Tuning a nanobody against a bacterial nucleotidyltransferase family protein

A phenylalanine on a helix near the target's C-terminus was the landmark of this site, with a glutamate one turn away and a patch of leucines, isoleucines and proline alongside. The target was a nucleotidyltransferase family protein from a Deltaproteobacteria bacterium, and the binder was a 114-residue nanobody. All structures and binding outcomes here were computed, not measured.

Target sequence: MSWISVLVLAAGKGQRAGLQKLLLPWRGKTIIEEVIETFLMTKVSEVVVVLGRDYEILRNILSKYPVKVVYNINYATGKASSIKKGLQVIDVRCEGILIAMGDMPLIDPELVNRMIDVFLEKRKIVVPVWEGKKGHPVLFPRAFQAELMKITGDEGGKGIVEKFHSSVFELVTDSPTILMDVDTFEDYERIIEYARSVGYFDK

Starting nanobody: QVQLVESGGGLVQAGGSLRLSCAASGSISSALIMGWYRQAPGKQRELVAAIIIGSIIVYADSVKGRFTLSRDNAKNTVYLQMNSLKPEDTAVYYCNVLRRNDYWGQGTQVTVSS

Structure prediction before any mutation:
């Protein structure tokens, strides 16, 4: 049985007074709850959520889910610190590390399962691609944990994907949702409008 | 344009109660998030309690079971009932309402003496 851990990056950035986007309403719950429920419906063996800004409130919302929550006190320094914090608590059995964003509520659990299936077959980095653009989440073989521990700033795994292109499998998708994150209220409005246009809320 | 006016702060002994009110100059029935933040001396502002989509209410662990957040849409007012107050609850409490824009009150001081 192969162990895949997902790191859900939900620590935020250093915008102290800005909107807590993860609390925005989504299908009667919050954006962060939608993201977590998506990964719990997939073949992942473990969900690790890296929190930072508004830790107590977000941890309380997530307490009803079977997830591991970790606090990154250094969240203001960028995404790399959150990835490194999550890597410290993944299960020792982990063979693949899925890096996901907490602000992407439209990620399809079927896409995630396809990424896992490709990884189990090819044992490569798996990156979803829509119209030539690489998106999220990204699956890294455990062997790349050392490279992930070296990243800095606000660039997640992108540099690794570029540096090790021969070890990357690009999984072509027909949906732009792998590029659709909520950073601003305008993003939230746009993503709600997109979801309506494709009948997402009619199910 | 929504203006928020907080009231109900003050000095109270440990174990006591206070009720904070946040009166809005416009309707809050369409707000996406309504809540209270607090900022203790030397600390960053933290979320204490929030109403999300009018029916989901969330609390920080440090206040859960002691504080109750509610609203009265007819009065355009958000309330924070604070019971069993502790010295560590001492802070400036800020009302926050999110519609299309993010609105903040001026803050009200809560001081809990031991």
């Amino acid at each position: 049985m192969s162990w895949i851990s997902v790191l859900v990056l939900a620590a935020g950035k250093g915008q102290r007074a800005g909107l807590q986007k993860l609390l925005l309403p989504w299908r009667g719950k919050t954006i962060i709850e939608e993201v977590i429920e998506t990964f719990l419906m997939t073949k992942v063996s473990e969900v690790v959520v890296v929190l930072g800004r508004d830790y107590e409130i977000l941890r309380n919302i997530l307490s009803k889910y079977p997830v591991k929550v970790v606090y990154n006190i250094n969240y203001a320094t960028g995404k790399a610190s959150s990835i490194k914090k999550g890597l410290q608590v993944i299960d020792v059995r982990c063979e693949g590390i899925l890096i996901a964003m907490g602000d992407m509520p439209l990620i399809d659990p079927e896409l995630v399962n396809r990424m896992i299936d490709v990884f189990l077959e090819k044992r490569k980095i798996v990156v979803p691609v829509w119209e030539g653009k690489k998106g999220h989440p990204v699956l890294f073989p455990r062997a790349f944990q050392a490279e992930l521990m070296k990243i800095t700033g606000d660039e997640g795994g992108k540099g690794i994907v570029e540096k090790f292109h021969s070890s990357v499998f690009e999984l072509v998708t027909d949906s732009p949702t792998i590029l659709m994150d909520v950073d601003t209220f305008e993003d939230y409005e746009r993503i709600i409008e997109y979801a309506r246009s494709v009948g997402y809320f009619d199910k | 344009q929504v203006q928020l006016v907080e009231s109900g702060g003050g000095l109270v002994q440990a174990g006591g109660s206070l009720r904070l009110s946040c009166a809005a100059s416009g309707s809050i029935s369409s707000a996406l998030i309504m809540g209270w933040y607090r900022q203790a001396p030397g600390k960053q502002r933290e979320l204490v309690a929030a109403i999300i989509i009018g029916s989901i209410i969330v609390y920080a662990d440090s206040v859960k079971g002691r504080f109750t957040l509610s609203r009265d849409n007819a009065k355009n007012t958000v309330y924070l009932q604070m019971n069993s107050l502790k010295p560590e609850d001492t802070a400036v409490y800020y009302c926050n309402v999110l519609r299309r824009n993010d609105y903040w009150g001026q803050g009200t001081q809560v001081t809990v003496s031991s």

Numbering runs sequentially along each chain, without an antibody scheme. Every substitution was in the nanobody, and each variant was compared with the parent sequence, meaning the best design up to that point.

The first variant was Leu32→Val + Tyr59→Phe. Leu32 in CDR1 had rested on the target's Pro25 and Phe185, while Tyr59 in CDR2 made a backbone hydrogen bond to target Asn60. Computed binding went down, and no reliable pose emerged. Phenylalanine keeps the same backbone, so valine's shorter reach was one suspect, but neither substitution was tested alone.

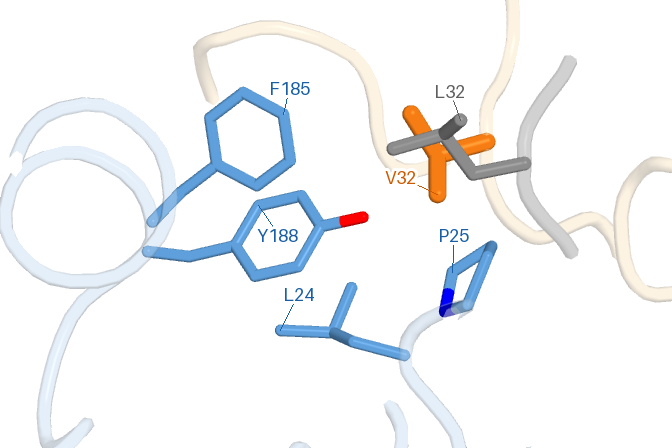
Leu32→Val near target Pro25 and Phe185, with the old side chain gray, the new one orange and target residues blue. These views use one predicted model apiece and draw its polar contacts as dashes; the text counts only contacts that most of the models share.

Ile33→Leu changed a CDR1 residue that lay against target Leu23. This variant was a poorer predicted binder and could not be placed with confidence. The two side chains have the same size and differ in branching, which suggested that shape mattered here.

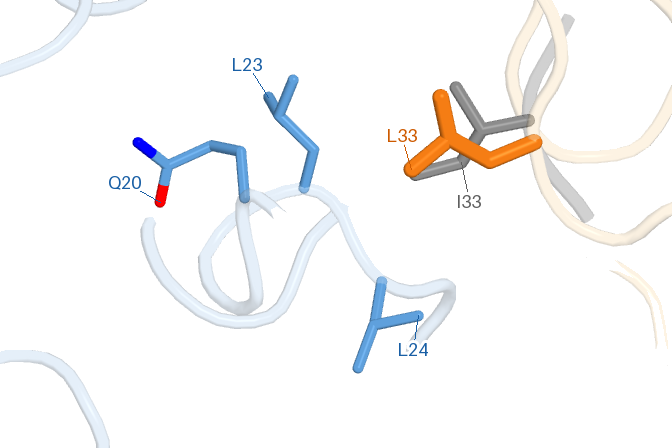
Ile33→Leu beside target Gln20, Leu23 and Leu24.

Next came Ile52→Leu + Val58→Trp + Arg100→Phe. In CDR2, Ile52 had touched target Leu23, Pro25 and Thr30, and Val58 target Ile57 and Ile61. Arg100 in CDR3 had leaned on target Phe185 and formed a salt bridge with Glu189. Computed binding fell, leaving no trustworthy pose. Tryptophan may have been too bulky, and phenylalanine could not keep the salt bridge, though the change at 52 could also have contributed.

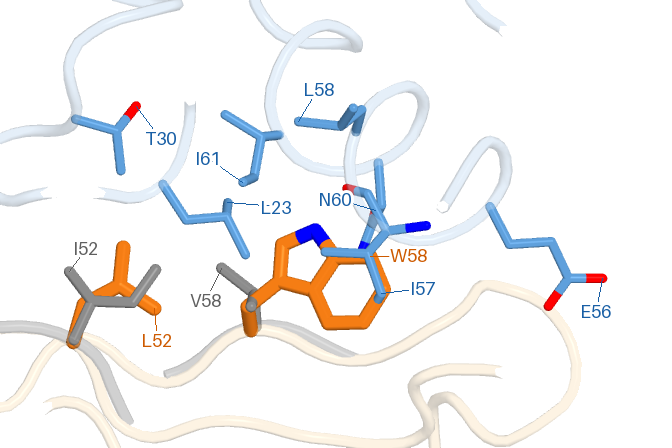
Ile52→Leu and Val58→Trp laid onto the earlier pose, near target Leu23, Thr30, Ile57 and Ile61.

Leu32→Asn + Val58→Leu + Arg99→Lys altered the leucine on target Pro25 and Phe185, the valine on target Ile57 and Ile61, and a CDR3 arginine that only grazed Phe185. Computed binding was about the same, so the parent sequence stayed. Asn32 kept only the Phe185 contact, Leu58 added target Leu23, and Lys99 remained marginal. The nanobody's Ile33 and Tyr37 reached target Leu19, and Tyr37 hydrogen bonded to target Arg53. Gains and losses may have cancelled.

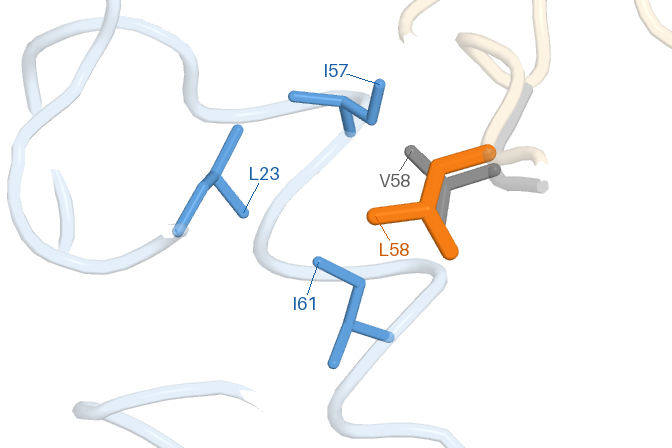
Val58→Leu among target Leu23, Ile57 and Ile61.

In Met34→Leu + Ile53→Asn + Arg99→Met, one residue changed in each CDR. Met34 had no lasting target contact, Ile53 sat on target Pro25, and Arg99 brushed target Phe185. The result was a better predicted binder and became the parent sequence. Each new residue had much the same contacts as its predecessor, so these did not explain the gain.

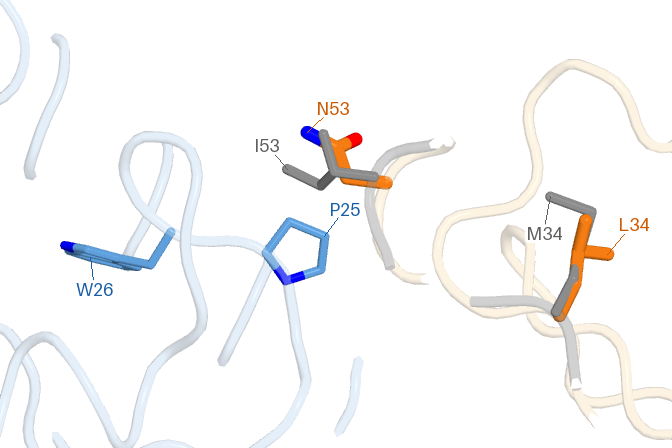
Ile53→Asn and Met34→Leu with target Pro25 and Trp26.

Ile33→Met + Asp102→Gln followed. Ile33 now lay against both Leu23 and Leu24 of the target, and Asp102 in CDR3 just reached target Gly18 and Leu19. Computed binding dropped. Met33 held only Leu23, while Gln102 hydrogen bonded to the backbone of target Ala17. The new bond possibly failed to repay the lost hydrophobic packing.

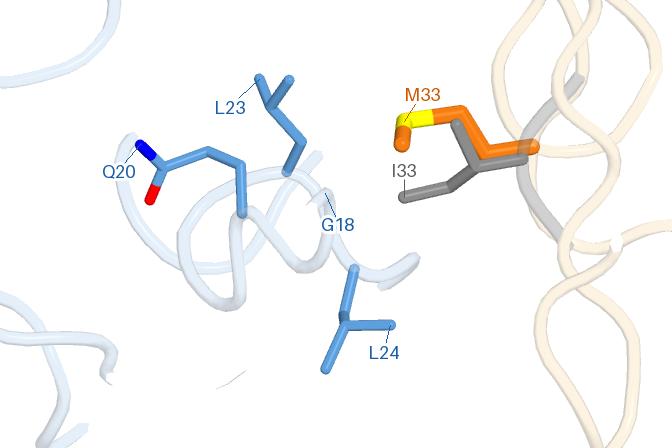
Ile33→Met near target Gly18, Gln20, Leu23 and Leu24.

Ile33→Leu was then tried on this parent sequence, replacing the isoleucine on target Leu23 and Leu24. Again the variant was a poorer predicted binder. Leu33 touched only Leu23, although framework Asp61 gained a contact with target Glu56. As with methionine, losing Leu24 was a plausible cost in this background.

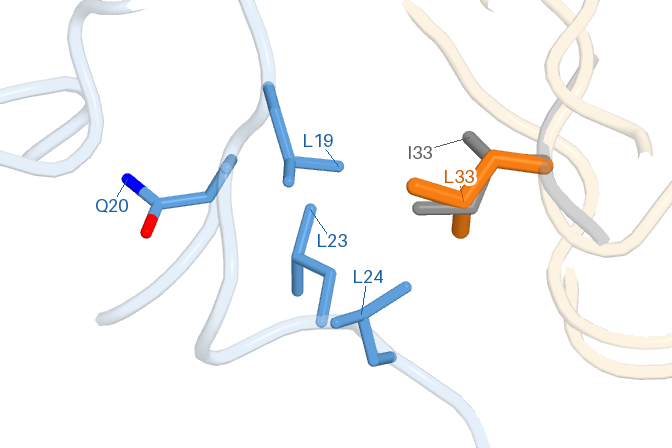
Ile33→Leu with target Leu19, Gln20, Leu23 and Leu24.

The next variant carried Ile52→Phe + Tyr59→Phe + Leu98→Ile. Ile52 had met target Leu23, Pro25 and Thr30, the Tyr59 backbone had bonded to target Asn60, and Leu98 in CDR3 had covered target Leu19. Computed binding went down sharply, with no dependable pose. An aromatic ring might have crowded the space at 52, but that effect could not be separated from the other two.

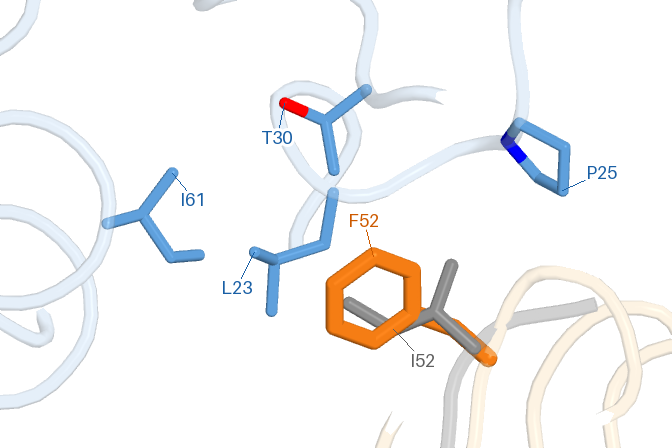
Ile52→Phe near target Leu23, Pro25, Thr30 and Ile61.

Ile56→Ser + Leu98→Ile + Arg100→Leu replaced a CDR2 residue lying on target Lys29, the leucine on target Leu19, and the arginine paired with target Glu189. This made a poorer predicted binder, and its placement was uncertain. Removing the salt bridge was a reasonable suspect, since the earlier variant with an uncharged residue at 100 had also lost ground.

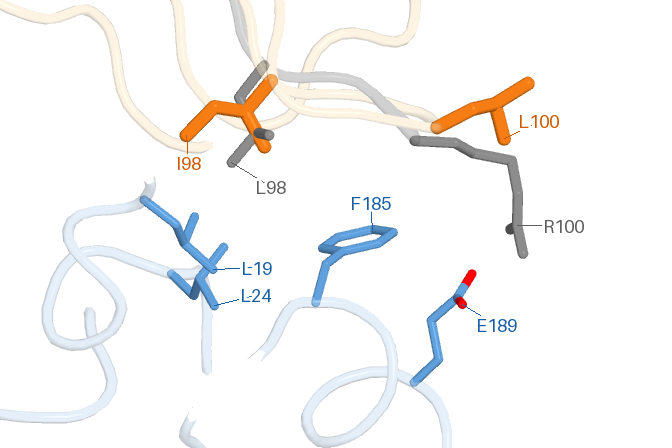
Leu98→Ile and Arg100→Leu with target Leu19, Leu24, Phe185 and Glu189.

Asn53→Val + Ile56→Ser + Leu98→Val changed residues that had touched target Pro25, Lys29 and Leu19, respectively. Computed binding went up, and all three substitutions were carried forward. Val53 only skimmed Pro25, Ser56 had no steady partner, and Val98 stayed on Leu19. Meanwhile, the nanobody's Ser55 took over the Lys29 contact and its Leu47 reached target Asp54. Smaller side chains at 56 and 98 may have let the nanobody settle differently. Ser56 had now appeared in both a loss and a gain, a reminder that a group's outcome says little about each member.

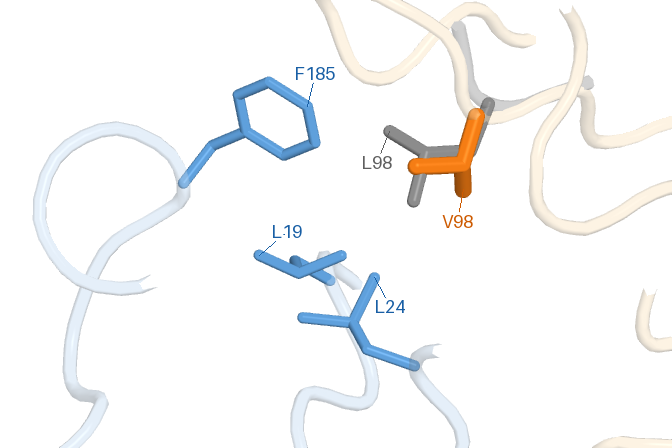
Leu98→Val beside target Leu19, Leu24 and Phe185.

Ser55→Asp put a negative charge on the CDR2 residue that had been touching target Lys29. The variant was a better predicted binder and took over as the parent sequence. Although a salt bridge to Lys29 would have been the obvious guess, Asp55 had no steady target contact. Instead, framework Tyr37 gained a hydrogen bond to the backbone of target Gln20, Val53 settled onto target Pro25 and Gly28, and the nanobody's Glu46 no longer sat near the like charge of target Glu56. Ile52 lost target Thr30, and Tyr59 lost its bond to target Asn60. The benefit seemed indirect, perhaps through a shift in pose.

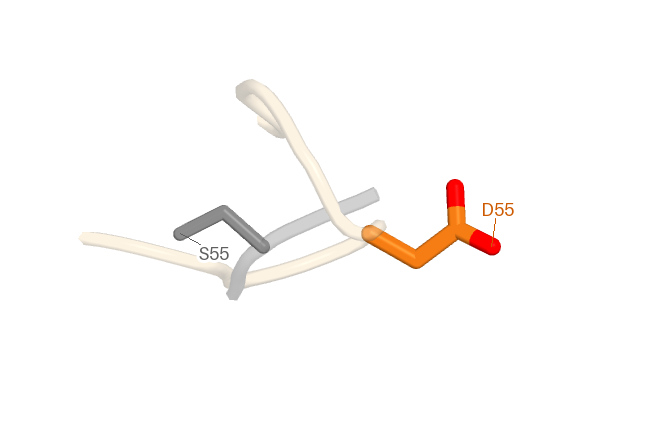
Ser55→Asp with the old binder laid onto the new pose and no target residue close enough to draw.

Ile33→Lys introduced a positive charge where isoleucine had pressed against target Leu23 and Leu24. Computed binding fell steeply, and no convincing pose remained. The likely reason was the cost of stripping water from a charged group beside two leucines that could offer it no partner.

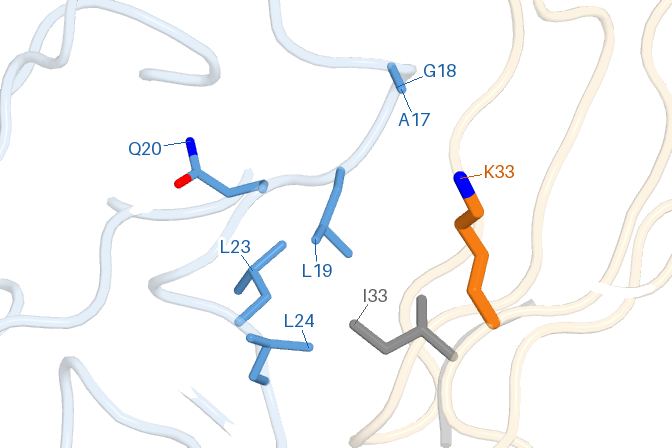
Ile33→Lys near target Leu19, Gln20, Leu23 and Leu24.

Asn101→Val changed a CDR3 residue at the very edge of target Phe185. It gave a poorer predicted binder. Valine made the same glancing contact, so the interface offered no clear explanation.

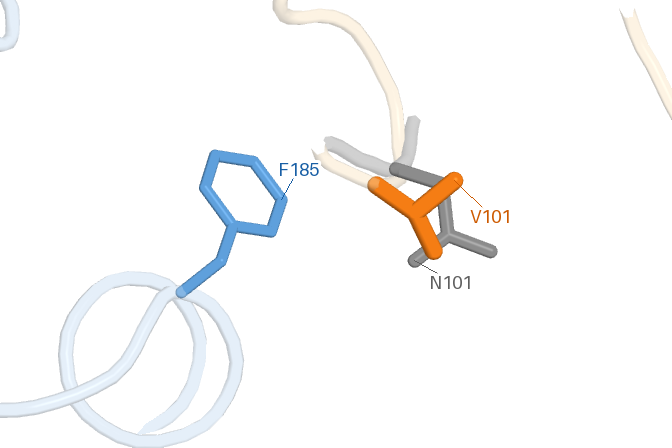
Asn101→Val next to target Phe185.

Ile52→Leu + Val98→His + Asn101→Arg came next. In the parent sequence, Ile52 touched target Leu23, Val98 spanned target Leu19 and Phe185, and Asn101 grazed that same phenylalanine. The variant was a far poorer predicted binder. Leu52 and His98 kept those partners, while Arg101 had none. Framework Tyr37 and Arg45 lost target Gln20 and Ala17, whereas Tyr59 regained target Asn60, and the nanobody's Ala60 and Ser62 engaged target Glu56. The larger, more polar histidine may have tilted the nanobody away from the target's Ala17 to Gln20 loop, though it was not tested alone.

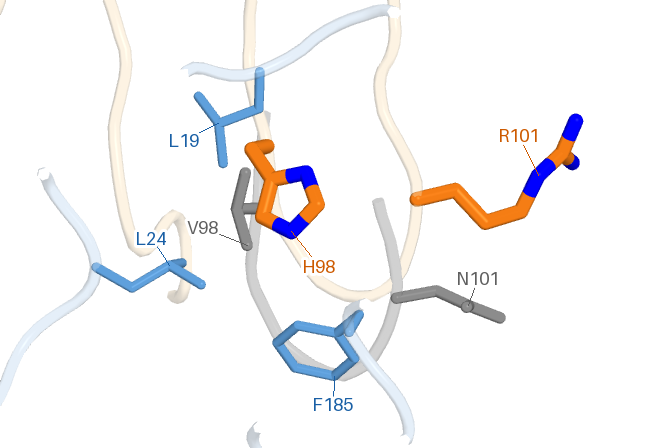
Val98→His and Asn101→Arg with target Leu19, Leu24 and Phe185.

Ile52→Leu + Arg100→Lys + Asp102→Glu combined three conservative substitutions. Ile52 had rested on target Leu23, Arg100 by now only brushed target Phe185 and Glu189, and Asp102 lay on target Leu19. Computed binding declined. All three replacements kept the same contacts, leaving the loss unexplained.

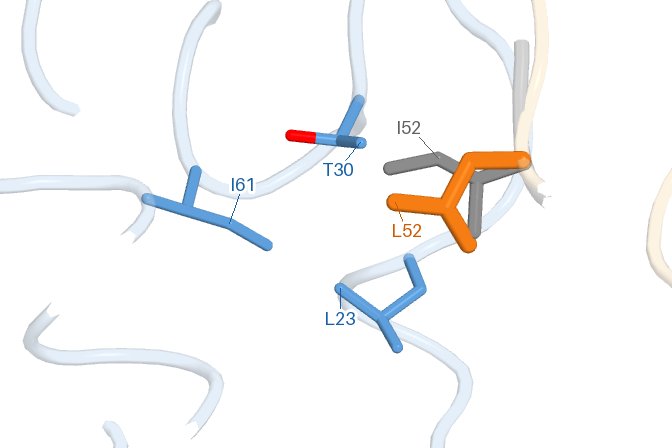
Ile52→Leu near target Leu23, Thr30 and Ile61.

Leu32→Asn + Val53→Gln placed amides at two positions around target Pro25. Leu32 had also touched target Phe185, and Val53 target Gly28 and Lys29. Computed binding went down by a large margin. Asn32 kept Pro25 but lost Phe185, Gln53 kept its partners, and neighbouring Ile52 came off target Leu23. Lost hydrophobic packing was the probable cost. Polarity alone was too simple an explanation, because asparagine had appeared at 32 in a neutral variant and at 53 in an improved one.

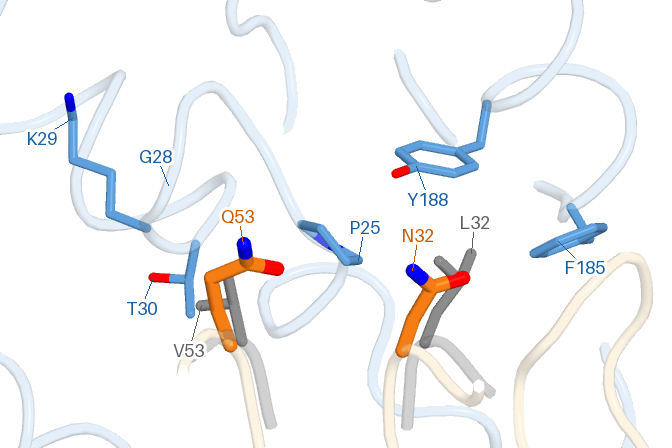
Val53→Gln and Leu32→Asn around target Pro25, Gly28, Lys29 and Phe185.

In Ile33→Thr + Asn96→Val + Met99→Ala, the isoleucine on target Leu23 and Leu24 changed along with two CDR3 residues that had lightly touched target Leu19 and Phe185, respectively. The outcome was a poorer predicted binder. Thr33, Val96 and Tyr37 all gathered on target Leu19, and Tyr37 hydrogen bonded to target Arg53 and Asp54. However, position 33 left Leu23 and Leu24, and Arg45 left target Ala17. The new contacts apparently did not make up for those lost.

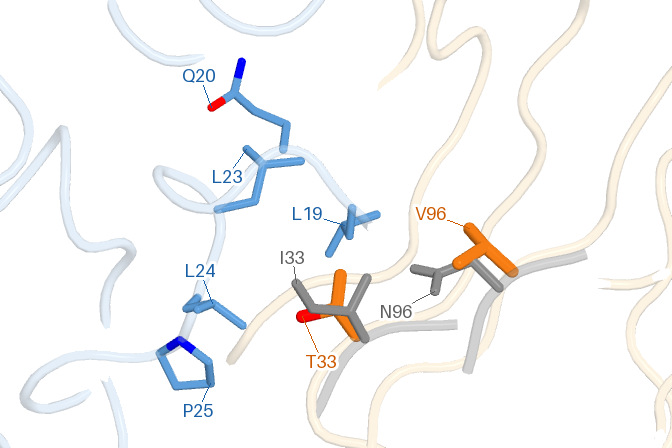
Ile33→Thr and Asn96→Val near target Leu19, Leu23 and Leu24.

Leu32→Lys + Ile33→Leu changed adjacent CDR1 residues, the first on target Pro25 and Phe185 and the second on target Leu23 and Leu24. Computed binding rose, and both substitutions were kept. Lys32 stayed on Pro25 and exchanged the Phe185 contact for a salt bridge with target Glu189. Lysine plausibly suited this spot because its carbon chain can pack while its tip reaches an acid. Leu33 held both target leucines this time. Since it had lost twice on its own, its fit probably depended on Lys32 or on the intervening substitutions.

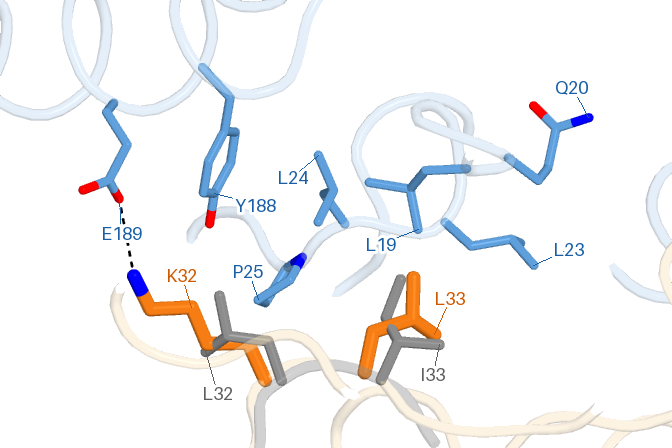
Ile33→Leu and Leu32→Lys with target Leu23, Leu24, Pro25 and Glu189.

That variant was the best overall, a far better predicted binder than the start, with a confidently modelled interface. It carried Leu32→Lys + Ile33→Leu + Met34→Leu + Ile53→Val + Ser55→Asp + Ile56→Ser + Leu98→Val + Arg99→Met.

Final nanobody: QVQLVESGGGLVQAGGSLRLSCAASGSISSAKLLGWYRQAPGKQRELVAAIIVGDSIVYADSVKGRFTLSRDNAKNTVYLQMNSLKPEDTAVYYCNVVMRNDYWGQGTQVTVSS

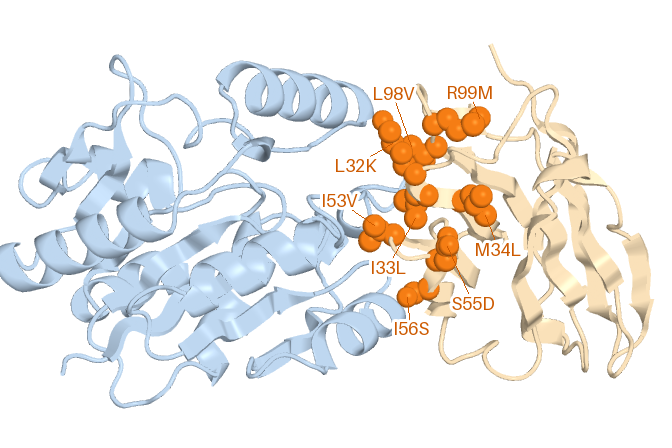
The final complex, with the target pale blue, the nanobody pale orange and side chains that differ from the start as orange spheres.

Overall, the predictions favored moderately sized aliphatic side chains over the target's hydrophobic patch. Nanobody position 33 did best covering target Leu23 and Leu24, with isoleucine or, in the final background, leucine. Around it, Ile52 sat on target Leu23, Val53 on target Pro25, Gly28 and Lys29, Val58 on target Ile57 and Ile61, and Val98 on target Leu19 and Phe185, which Asp102 also touched. Polar links came from Lys32 to target Glu189 and from framework Asp61, Tyr37 and Gln44 to target Arg59, Gln20 and Tyr75, respectively. Framework Arg45, Leu47, Ala60 and Trp104 added packing, although no framework position was varied.

The predictions most clearly disfavored lysine at 33, and also valine at 101. Evidence from combined substitutions argued more tentatively against methionine or threonine at 33, replacing Ile52 or Arg100, and putting rings at 58 or 98. They favored keeping the hydrophobic contacts intact over trading them for extra hydrogen bonds, with small polar residues at 55 and 56 and a long, positively charged side chain at 32 within reach of target Glu189.